# Reading an antibody interface on a Butyrivibrio DUF4176 protein

The surface this antibody covers is built mostly from loops, with a few strand residues among them, and mixes charged side chains with aromatic and aliphatic ones. It belongs to a DUF4176 domain-containing protein from Butyrivibrio. Every structure and binding effect described here is computed rather than measured.

Target sequence: MEKILPIGSVVKVKNLKKYMMIFGYLQSHGAHPDVCFDYVGVPYPEGNIDLRAHFGFQRSDIEQVVFEGYRDDDFEGIEKLFEIKDTYMKEKRKGEENQ

Starting antibody variable domains: VH: QVQLQESGPGLVKPSETLSLTCTVSGGSISSGGYDWGWIRQPPGKGLEWIGSILYNGSTLYNPSLKSRVTISVDTSKNQFSLKMNSMTAADTAVYYCARQVLNNWIRDDDEPEGGFDYWGQGTLVTVSS VL: QSALTQPPSVSGAPGQRVAISCTGSSANLESGFDLHWYQQLPRTAPKLLIYGDDKRPSGVPDRFSGSQSGTSASLVITGLQPEDEADYFCQSYDLLLSADVFGTGTKVTVL

Predicted starting complex, target first:
Amino acid sequence: MEKILPIGSVVKVKNLKKYMMIFGYLQSHGAHPDVCFDYVGVPYPEGNIDLRAHFGFQRSDIEQVVFEGYRDDDFEGIEKLFEIKDTYMKEKRKGEENQ
Amino acid sequence: QVQLQESGPGLVKPSETLSLTCTVSGGSISSGGYDWGWIRQPPGKGLEWIGSILYNGSTLYNPSLKSRVTISVDTSKNQFSLKMNSMTAADTAVYYCARQVLNNWIRDDDEPEGGFDYWGQGTLVTVSS
Amino acid sequence: QSALTQPPSVSGAPGQRVAISCTGSSANLESGFDLHWYQQLPRTAPKLLIYGDDKRPSGVPDRFSGSQSGTSASLVITGLQPEDEADYFCQSYDLLLSADVFGTGTKVTVL
């Protein structure tokens, strides 16, 4: 399992023209209702100035970590949420394969 | 295949409210994959975006028109609508509804993100007494 | 005032190359959002012609091409045909206005 990045991390994401700052986790988007995005980012340096400029992406879409944000012991709760998601997605794929 | 069709009055009196409806067929507004926009074109002039109702139910409006525009959706009828208050002769235009492709989550496929990929045929609205 | 500026008209003889510029700002052409082009034939609705800066939808001839760099974009028509006589509009999203913006429009005349 790849390392989970803290909010405030700045990353280069595949196929996006601007760096993204991570500001959210584990979001669904109506366009892809069967997908849970690991991260939601906003453009750097503009930040969250526009409702349309929220971009969902997965850990595997990250090409470069430009800056890693703050983490402390409280971040362990976020890591556990990702463990729950990863377990759910593994069981869901397993159920779909058996059908 | 998705089709959009505008409906409403072709003539509106000055100071009154324009009310237009766009009926979507061949696809569902409630699918959540698209924004839905209104664009107008005065005769012989360019295109002006009026506003859009977004996939999440939020609205965005052209700042120059924002004070007098309301866009709404009726998912049970697969329609979205435009109301524009305080009409003047300057608002005489062809009014189009259009579907706008959302920015996707990151993937390799090739989509017209942010583009208006299906348009209605347009309806002329004349503001005259 | 338009956030995206285009020349009002360009013209060319059949077979020639014409180019249409679209000039904007960092808020709309360096925003991270794509720029699109539309063709509008007389008395018809606009049609998506080029998307994602430089890609053609199915059915659009390869004599149409787009490019974008910095705060400028260009639509090029090579091998100009009589049926290319139309109005052409660029479009992008402006982050500061929180608005979709269309260019001022360019009429292409085939001589």
């Amino acid at each position: 399992m790849e390392k989970i990045l803290p909010i405030g991390s700045v990353v280069k994401v595949k196929n996006l023209k601007k760096y993204m700052m991570i500001f959210g986790y584990l979001q669904s988007h109506g366009a892809h209702p069967d997908v849970c995005f690991d991260y939601v980012g906003v453009p750097y340096p503009e930040g969250n100035i526009d409702l349309r400029a929220h971009f969902g992406f997965q850990r595997s879409d990250i090409e470069q970590v430009v800056f890693e944000g703050y983490r402390d012991d409280d971040f362990e709760g976020i890591e556990k949420l990702f463990e729950i998601k990863d377990t759910y997605m593994k069981e869901k794929r397993k159920g779909e394969e058996n059908q | 295949q998705v089709q959009l069709q505008e409906s409403g009055p072709g003539l509106v009196k000055p100071s009154e409210t324009l009310s237009l409806t766009c009926t979507v067929s061949g696809g569902s507004i409630s699918s959540g994959g698209y924004d839905w926009g209104w664009i107008r074109q005065p005769p012989g002039k360019g295109l002006e975006w009026i506003g859009s109702i977004l996939y999440n139910g939020s609205t965005l409006y052209n700042p120059s028109l924002k004070s007098r525009v309301t866009i709404s959706v009726d998912t049970s009828k697969n329609q979205f609508s435009l109301k524009m208050n305080s009409m003047t002769a300057a608002d005489t235009a062809v009014y189009y509804c259009a579907r706008q492709v959302l920015n996707n989550w990151i993937r390799d496929d090739d989509e017209p993100e942010g583009g208006f990929d299906y348009w209605g045929q347009g309806t002329l609205v004349t503001v005259s007494s | 005032q338009s956030a995206l500026t285009q020349p009002p008209s360009v013209s060319g003889a059949p077979g020639q190359r014409v180019a249409i510029s679209c000039t904007g700002s960092s808020a709309n052409l360096e925003s991270g959002f794509d720029l699109h082009w539309y063709q509008q034939l007389p008395r018809t609705a606009p049609k998506l012609l080029i998307y994602g800066d430089d890609k053609r939808p199915s059915g659009v001839p390869d004599r149409f091409s787009g490019s974008q760099s910095g705060t400028s974009a260009s639509l090029v028509i090579t091998g100009l045909q009589p049926e290319d006589e139309a109005d052409y509009f660029c479009q992008s999203y402006d982050l500061l206005l929180s608005a979709d913006v269309f260019g001022t429009g360019t009429k292409v005349t085939v001589l």

Numbering runs sequentially along each chain, without an antibody numbering scheme.

At the start, target Arg52 forms salt bridges with heavy-chain Asp35 and light-chain Asp100, and a hydrogen bond with heavy-chain Gln100. Light-chain Tyr93 and Ser98 hydrogen-bond to target Asp50, while heavy-chain Trp105 and Ile106 rest on target Phe37 and Leu16, respectively. Each trial is compared with the parent sequence, meaning the best design so far.

## Trial 1

With alanine in place of heavy-chain Asn103 and threonine in place of heavy-chain Asn104, predicted binding is essentially unchanged. Both asparagines only graze the target. Thr104 settles against target Arg52 and His54, but heavy-chain Leu54 stops packing on Arg52, so gains and losses may cancel. The parent sequence stays.

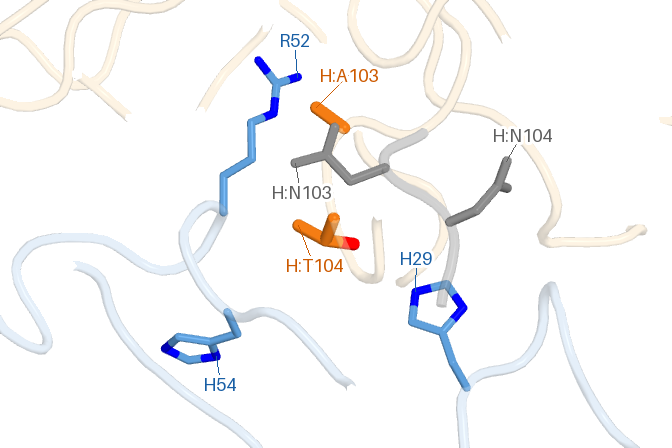
Heavy-chain Ala103 and Thr104 near target His29, Arg52 and His54, with the old binder overlaid; close-ups show old side chains gray, new ones orange and target residues blue. Throughout, dashed lines are the polar contacts of just the one model drawn; the text follows the consensus of the predictions, so the two can differ.

## Trial 2

Glutamine in place of heavy-chain Asp35, with glutamate in place of light-chain Ser31, ranks lower. Ser31 only brushes target Lys18, whereas Asp35 pairs with target Arg52, a salt bridge that neutral glutamine cannot make. That loss is a plausible cause, though the variant has no reliable pose to inspect.

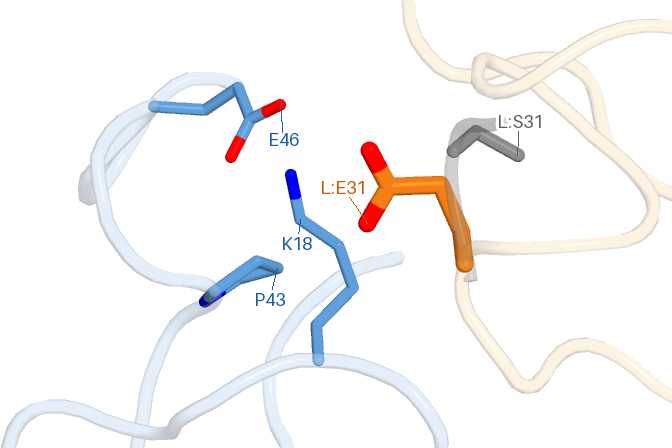
Glutamate in place of light-chain Ser31, with target Lys18, Pro43 and Glu46.

## Trial 3

Arginine in place of heavy-chain Leu60 and asparagine in place of light-chain Phe33 make the modelled interface deteriorate, leaving its geometry uncertain. Both original residues pack on target Arg52, and Phe33 also covers target Ala53 and Phe55. Arginine may repel Arg52, while asparagine offers much less nonpolar surface than a ring.

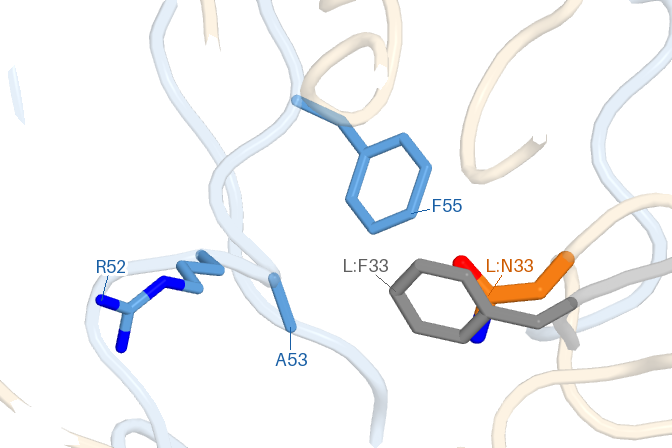
Asparagine in place of light-chain Phe33, with target Arg52, Ala53 and Phe55.

## Trial 4

A variant with threonine in place of heavy-chain Ile106 and glutamate in place of light-chain Asp100 scores below the parent sequence. It cannot be placed with confidence. Threonine may pack less well on target Leu16, or glutamate, despite keeping the charge, may be too long for the bridge to target Arg52.

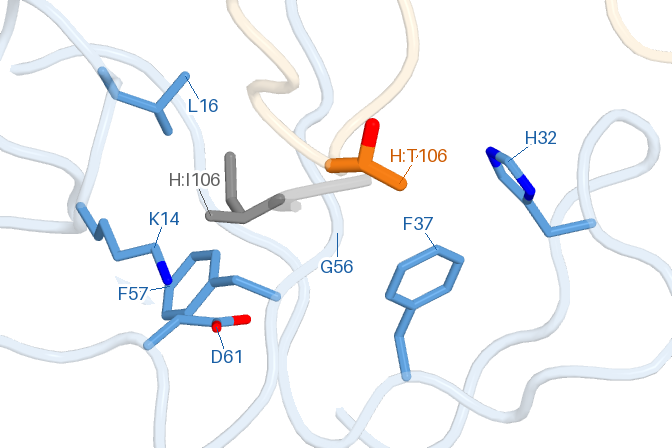
Threonine in place of heavy-chain Ile106, overlaid on the earlier pose near target Leu16, Phe37 and Gly56.

## Trial 5

With asparagine in place of heavy-chain Asp35 and valine in place of light-chain Ser31, the antibody is predicted to bind more weakly. No dependable pose emerges. Asparagine has nearly the shape of aspartate, which suggests that charge matters opposite target Arg52, although both Asp35 variants also alter Ser31.

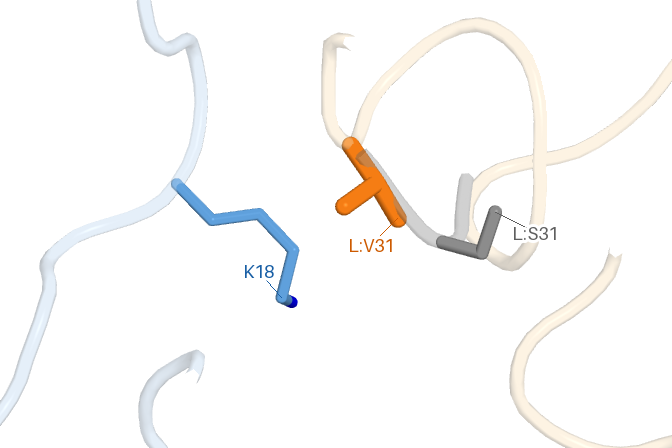
Valine in place of light-chain Ser31, with target Lys18.

## Trial 6

Asparagine in place of heavy-chain Leu102, plus arginine in place of heavy-chain Asn103, gives weaker predicted binding. The original contacts are faint: Leu102 with target His29 and Ala31, and Asn103 with target Arg52. A positive charge near Arg52 could be unfavorable, but the pose is too uncertain to tell.

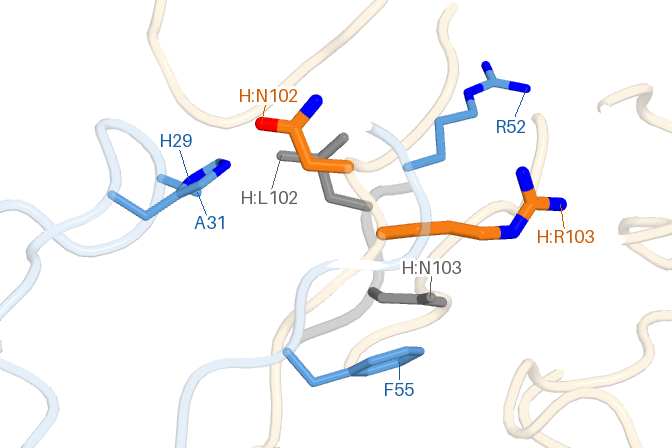
Heavy-chain Asn102 and Arg103, with target His29, Ala31, Arg52 and Phe55.

## Trial 7

When glycine stands in place of both heavy-chain Asp108 and light-chain Phe33, the design ranks lower. Asp108 has no steady contact at this stage, so stripping the ring from target Arg52, Ala53 and Phe55 is the likelier cause. Glycines can also loosen loops, and no clear pose separates these explanations.

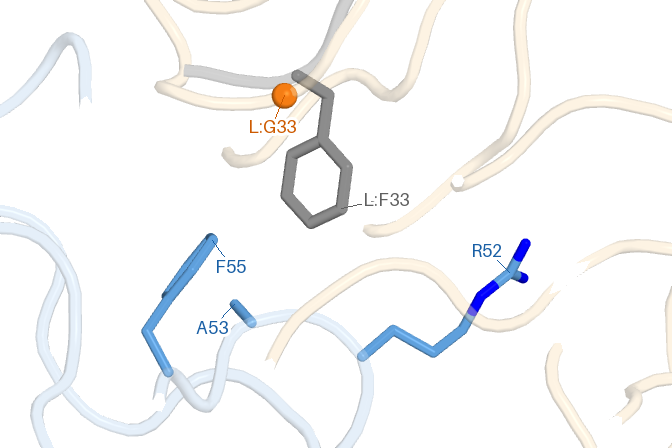
Glycine in place of light-chain Phe33, with target Arg52, Ala53 and Phe55.

## Trial 8

Threonine in place of heavy-chain Leu102 and isoleucine in place of light-chain Leu95 make the modelled interface improve greatly. Leu95 packs on target Glu46 and Asp50; isoleucine, branched nearer the backbone, packs on Glu46 and Pro43, arguably a better match for a nonpolar side chain.

Thr102 only skims target His29, but nearby heavy-chain residues gain hydrogen bonds: the Asn103 backbone to His29, and Trp105 to the backbone of target His54. The loop may be better seated, though neither swap can claim the gain alone. Both enter the parent sequence.

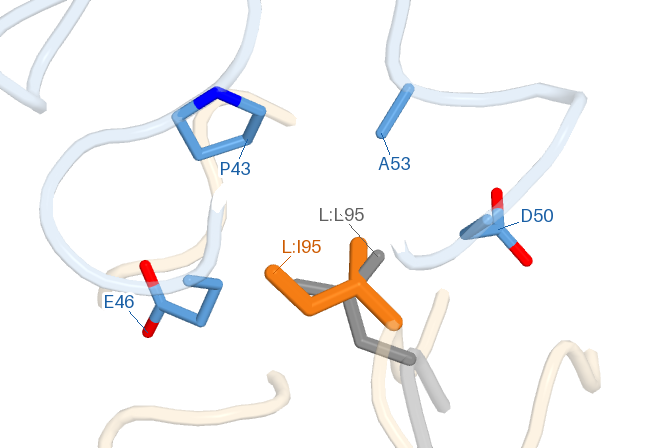
Isoleucine in place of light-chain Leu95, with target Pro43, Glu46, Asp50 and Ala53.

## Trial 9

With asparagine in place of heavy-chain Tyr55 and glutamine in place of light-chain Phe33, predicted binding is far weaker. Tyr55 lies against target His29 and Gly30, and Phe33 against its usual patch around target Arg52. Trading two broad rings for amides probably costs packing at both sites, and no convincing pose remains.

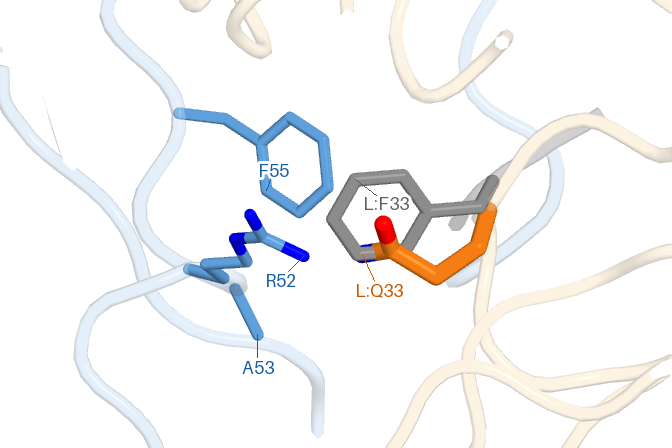
Glutamine in place of light-chain Phe33, with target Arg52, Ala53 and Phe55.

## Trial 10

Glutamine in place of light-chain Phe33, now with lysine in place of light-chain Ser98, scores far below the parent sequence. Its placement is unresolved. Besides losing the ring, it loses the hydroxyl that bonds to target Asp50. Lysine complements that charge but may be too long to fit.

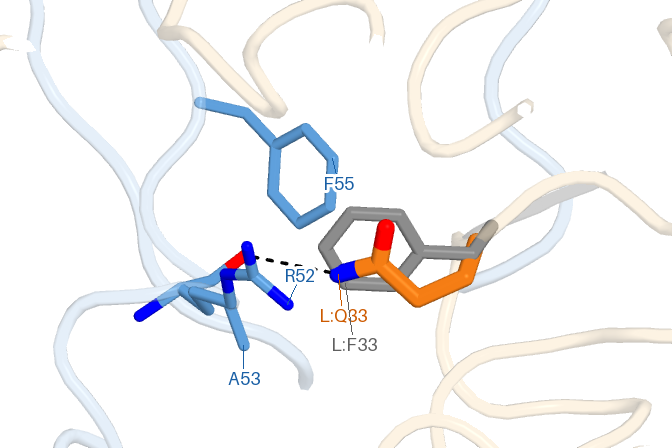
Light-chain Gln33 replacing phenylalanine, with target Arg52, Ala53 and Phe55.

## Trial 11

Alanine in place of heavy-chain Leu60, together with asparagine in place of light-chain Ser98, ranks much lower. Leu60 packs on target Leu51 and Arg52, whereas alanine hardly reaches Arg52. Asn98 fails to keep the hydrogen bond to target Asp50. Although some new contacts form, Arg52 also loses its bonds to heavy-chain Asp35 and Gln100, suggesting that peripheral residues help hold this network together.

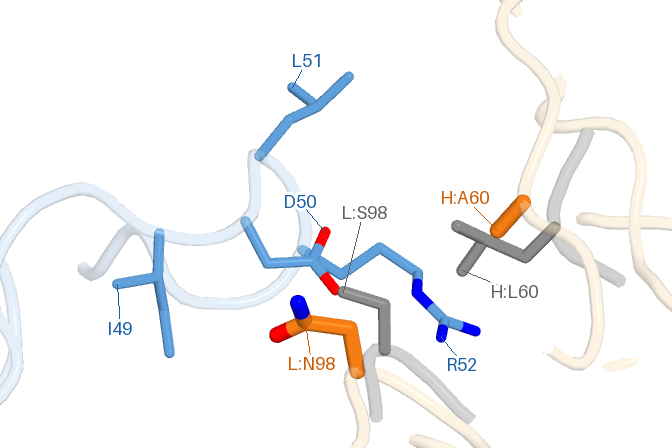
Light-chain Asn98 and heavy-chain Ala60, with target Ile49, Asp50, Leu51 and Arg52.

## Trial 12

Given threonine in place of heavy-chain Ser52 and asparagine in place of light-chain Ser98, the modelled interface deteriorates sharply and has no trustworthy pose. Ser52 sits just at the edge of target Arg52, where an extra methyl might crowd it. Asn98 may again forfeit the bond to target Asp50.

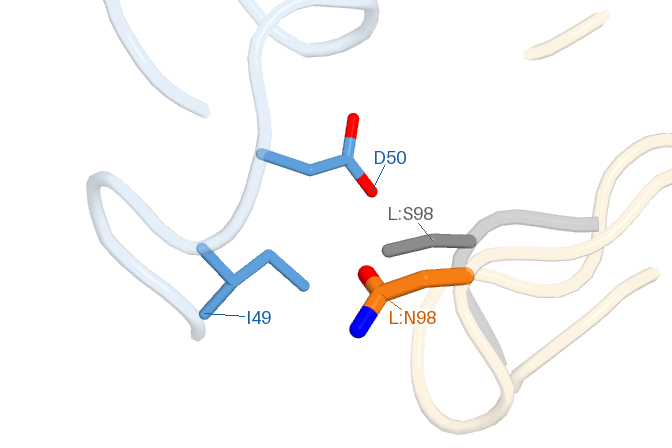
Asparagine in place of light-chain Ser98, with target Ile49 and Asp50.

## Trial 13

With glutamate in place of heavy-chain Gln100, the antibody is predicted to bind more tightly. The hydrogen bond to target Arg52 becomes a salt bridge, adding charge attraction with almost no change in size. Heavy-chain Asn103 gives up contacts, while its neighbor Asn104 gains hydrogen bonds to the backbone of target Arg52 and His54 and packs on target Phe55. Made alone, this swap earns the credit and joins the parent sequence.

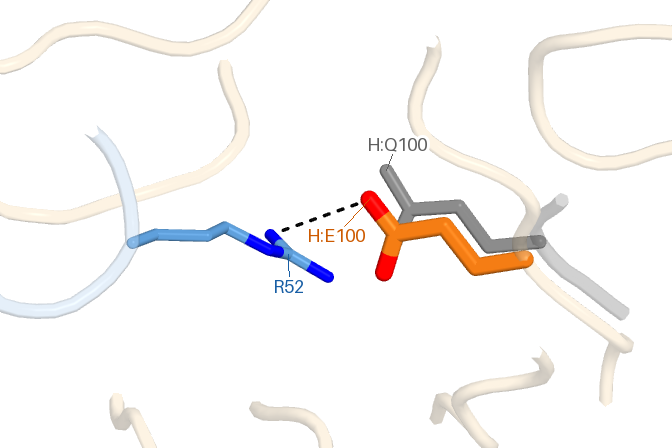
Glutamate in place of heavy-chain Gln100, with target Arg52.

## Trial 14

Arginine in place of heavy-chain Leu54 and phenylalanine in place of light-chain Asp100 leave predicted binding much weaker. Leu54 only lightly touches target Leu51 and Arg52, but Asp100 bridges to Arg52. Removing an acid while adding a positive charge nearby probably works against that arginine twice, though the pose is unreliable.

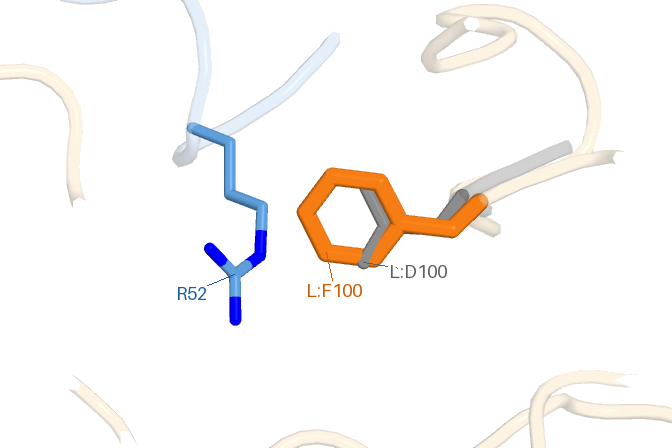
Phenylalanine in place of light-chain Asp100, with target Arg52.

## Trial 15

Glycine in place of heavy-chain Ser31, with proline in place of light-chain Asp53, scores below the parent sequence. Ser31 has no lasting contact, and glycine merely grazes target Gly30. Proline gives up the salt bridge from Asp53 to target Lys17, with little visible compensation.

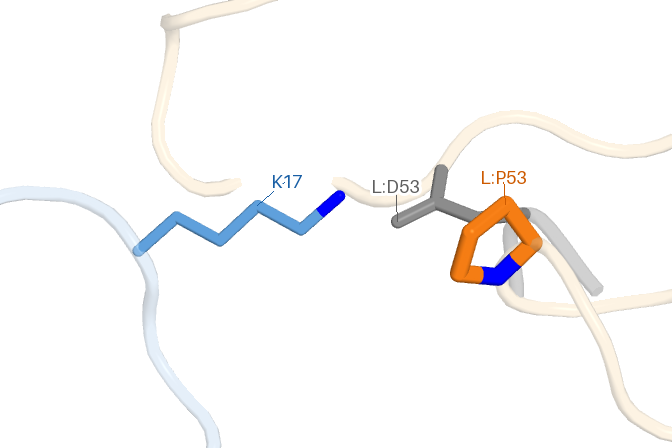
Proline in place of light-chain Asp53, with target Lys17.

## Trial 16

Lysine in place of heavy-chain Ile106, with proline in place of light-chain Asp53, ranks higher. Neither new residue holds a steady contact, so the Lys17 bridge is lost, as are Ile106's packing on target Leu16 and its backbone bond to target Gly56.

The gains lie elsewhere in the heavy chain: Leu54 packs on target Arg52, Trp105 packs on target His54, and Asp108 hydrogen-bonds to target Asn15. Since Pro53 also appears in trial 15, lysine may be what helps, perhaps by reshaping its loop, but the contacts explain this only partly. Both swaps pass into the parent sequence.

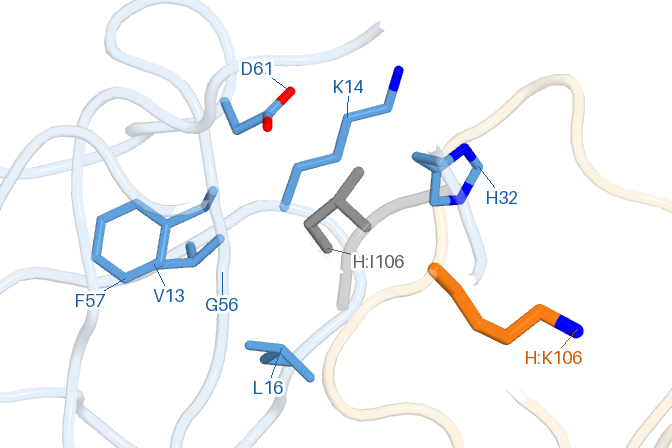
Lysine in place of heavy-chain Ile106, with target residues including Lys14, Leu16, His32 and Gly56.

## Trial 17

With lysine in place of heavy-chain Arg107 and tyrosine in place of light-chain Phe33, the design is predicted to bind far more weakly. Tyrosine hydrogen-bonds to the backbone of target Arg52 and Ala53 but stops packing on Ala53 and Phe55. Lysine keeps contact with target His32 while trading target Phe37 for Val35, and heavy-chain Asp108 loses its bonds to target Lys14 and Asn15. The new hydrogen bonds apparently cannot offset these losses.

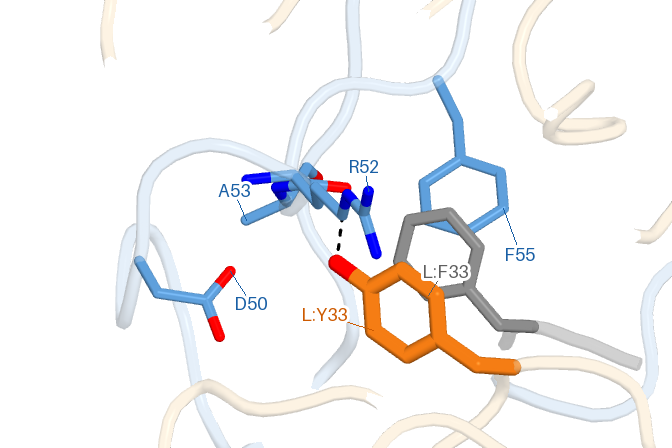
Tyrosine in place of light-chain Phe33, with target Asp50, Arg52, Ala53 and Phe55.

## Trial 18

Tyrosine in place of both heavy-chain Asn104 and light-chain Glu30 ranks far lower. Position 30 keeps its backbone bond to target Lys18. Tyr104 still packs on target Phe55 but loses the asparagine's hydrogen bonds to the backbone of target Arg52, His54 and Gly56. Threonine is tolerated here in trial 1, before those bonds form, so their loss or the ring's bulk may be responsible.

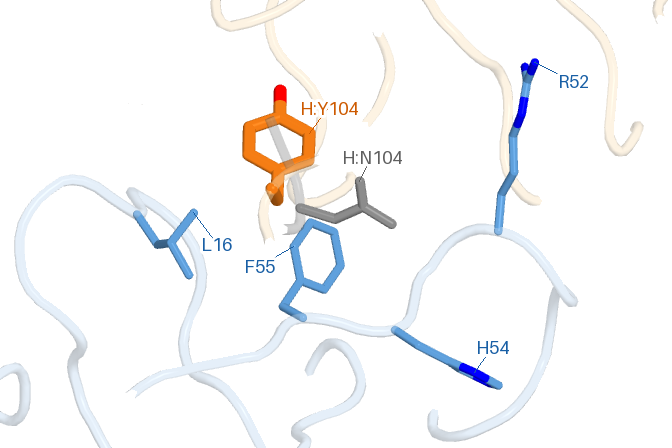
Tyrosine in place of heavy-chain Asn104, with target Leu16, Arg52, His54 and Phe55.

## The resulting design

The best design comes from trial 16. It carries heavy-chain Glu100, Thr102 and Lys106, and light-chain Pro53 and Ile95. It scores far above the starting antibody, and its interface is predicted with confidence.

Final sequence: VH: QVQLQESGPGLVKPSETLSLTCTVSGGSISSGGYDWGWIRQPPGKGLEWIGSILYNGSTLYNPSLKSRVTISVDTSKNQFSLKMNSMTAADTAVYYCAREVTNNWKRDDDEPEGGFDYWGQGTLVTVSS VL: QSALTQPPSVSGAPGQRVAISCTGSSANLESGFDLHWYQQLPRTAPKLLIYGPDKRPSGVPDRFSGSQSGTSASLVITGLQPEDEADYFCQSYDILLSADVFGTGTKVTVL

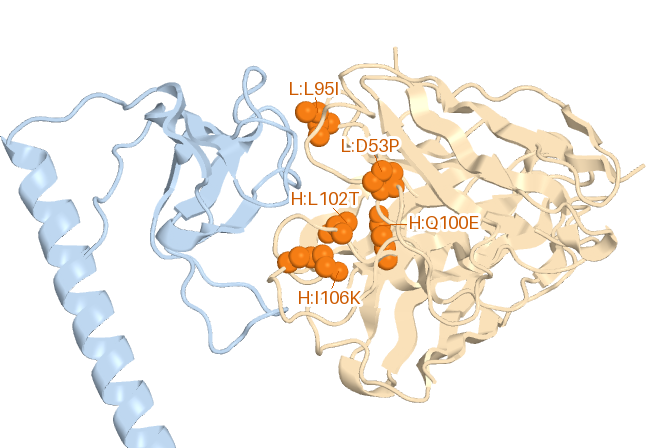
The whole final complex, with the target pale blue, the binder pale orange and side chains that differ from the start as orange spheres.

## What this target wants from a binder

The predictions favor surrounding target Arg52 with acids: heavy-chain Asp35 and Glu100, and light-chain Asp100. Around them, they favor nonpolar packing from heavy-chain Leu54 and Leu60 and light-chain Phe33, with light-chain Tyr93 and the small Ser98 offering hydroxyls to target Asp50. Light-chain Ile95 supplies an aliphatic side chain for target Pro43, Glu46 and Ile49.

The third heavy-chain binding loop carries much of the remainder. Asn104 offers a compact amide to the target backbone, Trp105 spreads its ring across target His29, Phe37, Val40 and His54, Arg107 lies on target His32 and Phe37, and Asp108 pairs with target Lys14. The Lys17 bridge and Ile106's contact with Leu16 appear dispensable.

The models argue against removing acids or adding positive charge near Arg52, enlarging light-chain Ser98, putting a bulky ring at heavy-chain position 104, or replacing light-chain Phe33, even with tyrosine. Because these warnings come from paired swaps, each is less certain than the predicted benefit of heavy-chain Glu100.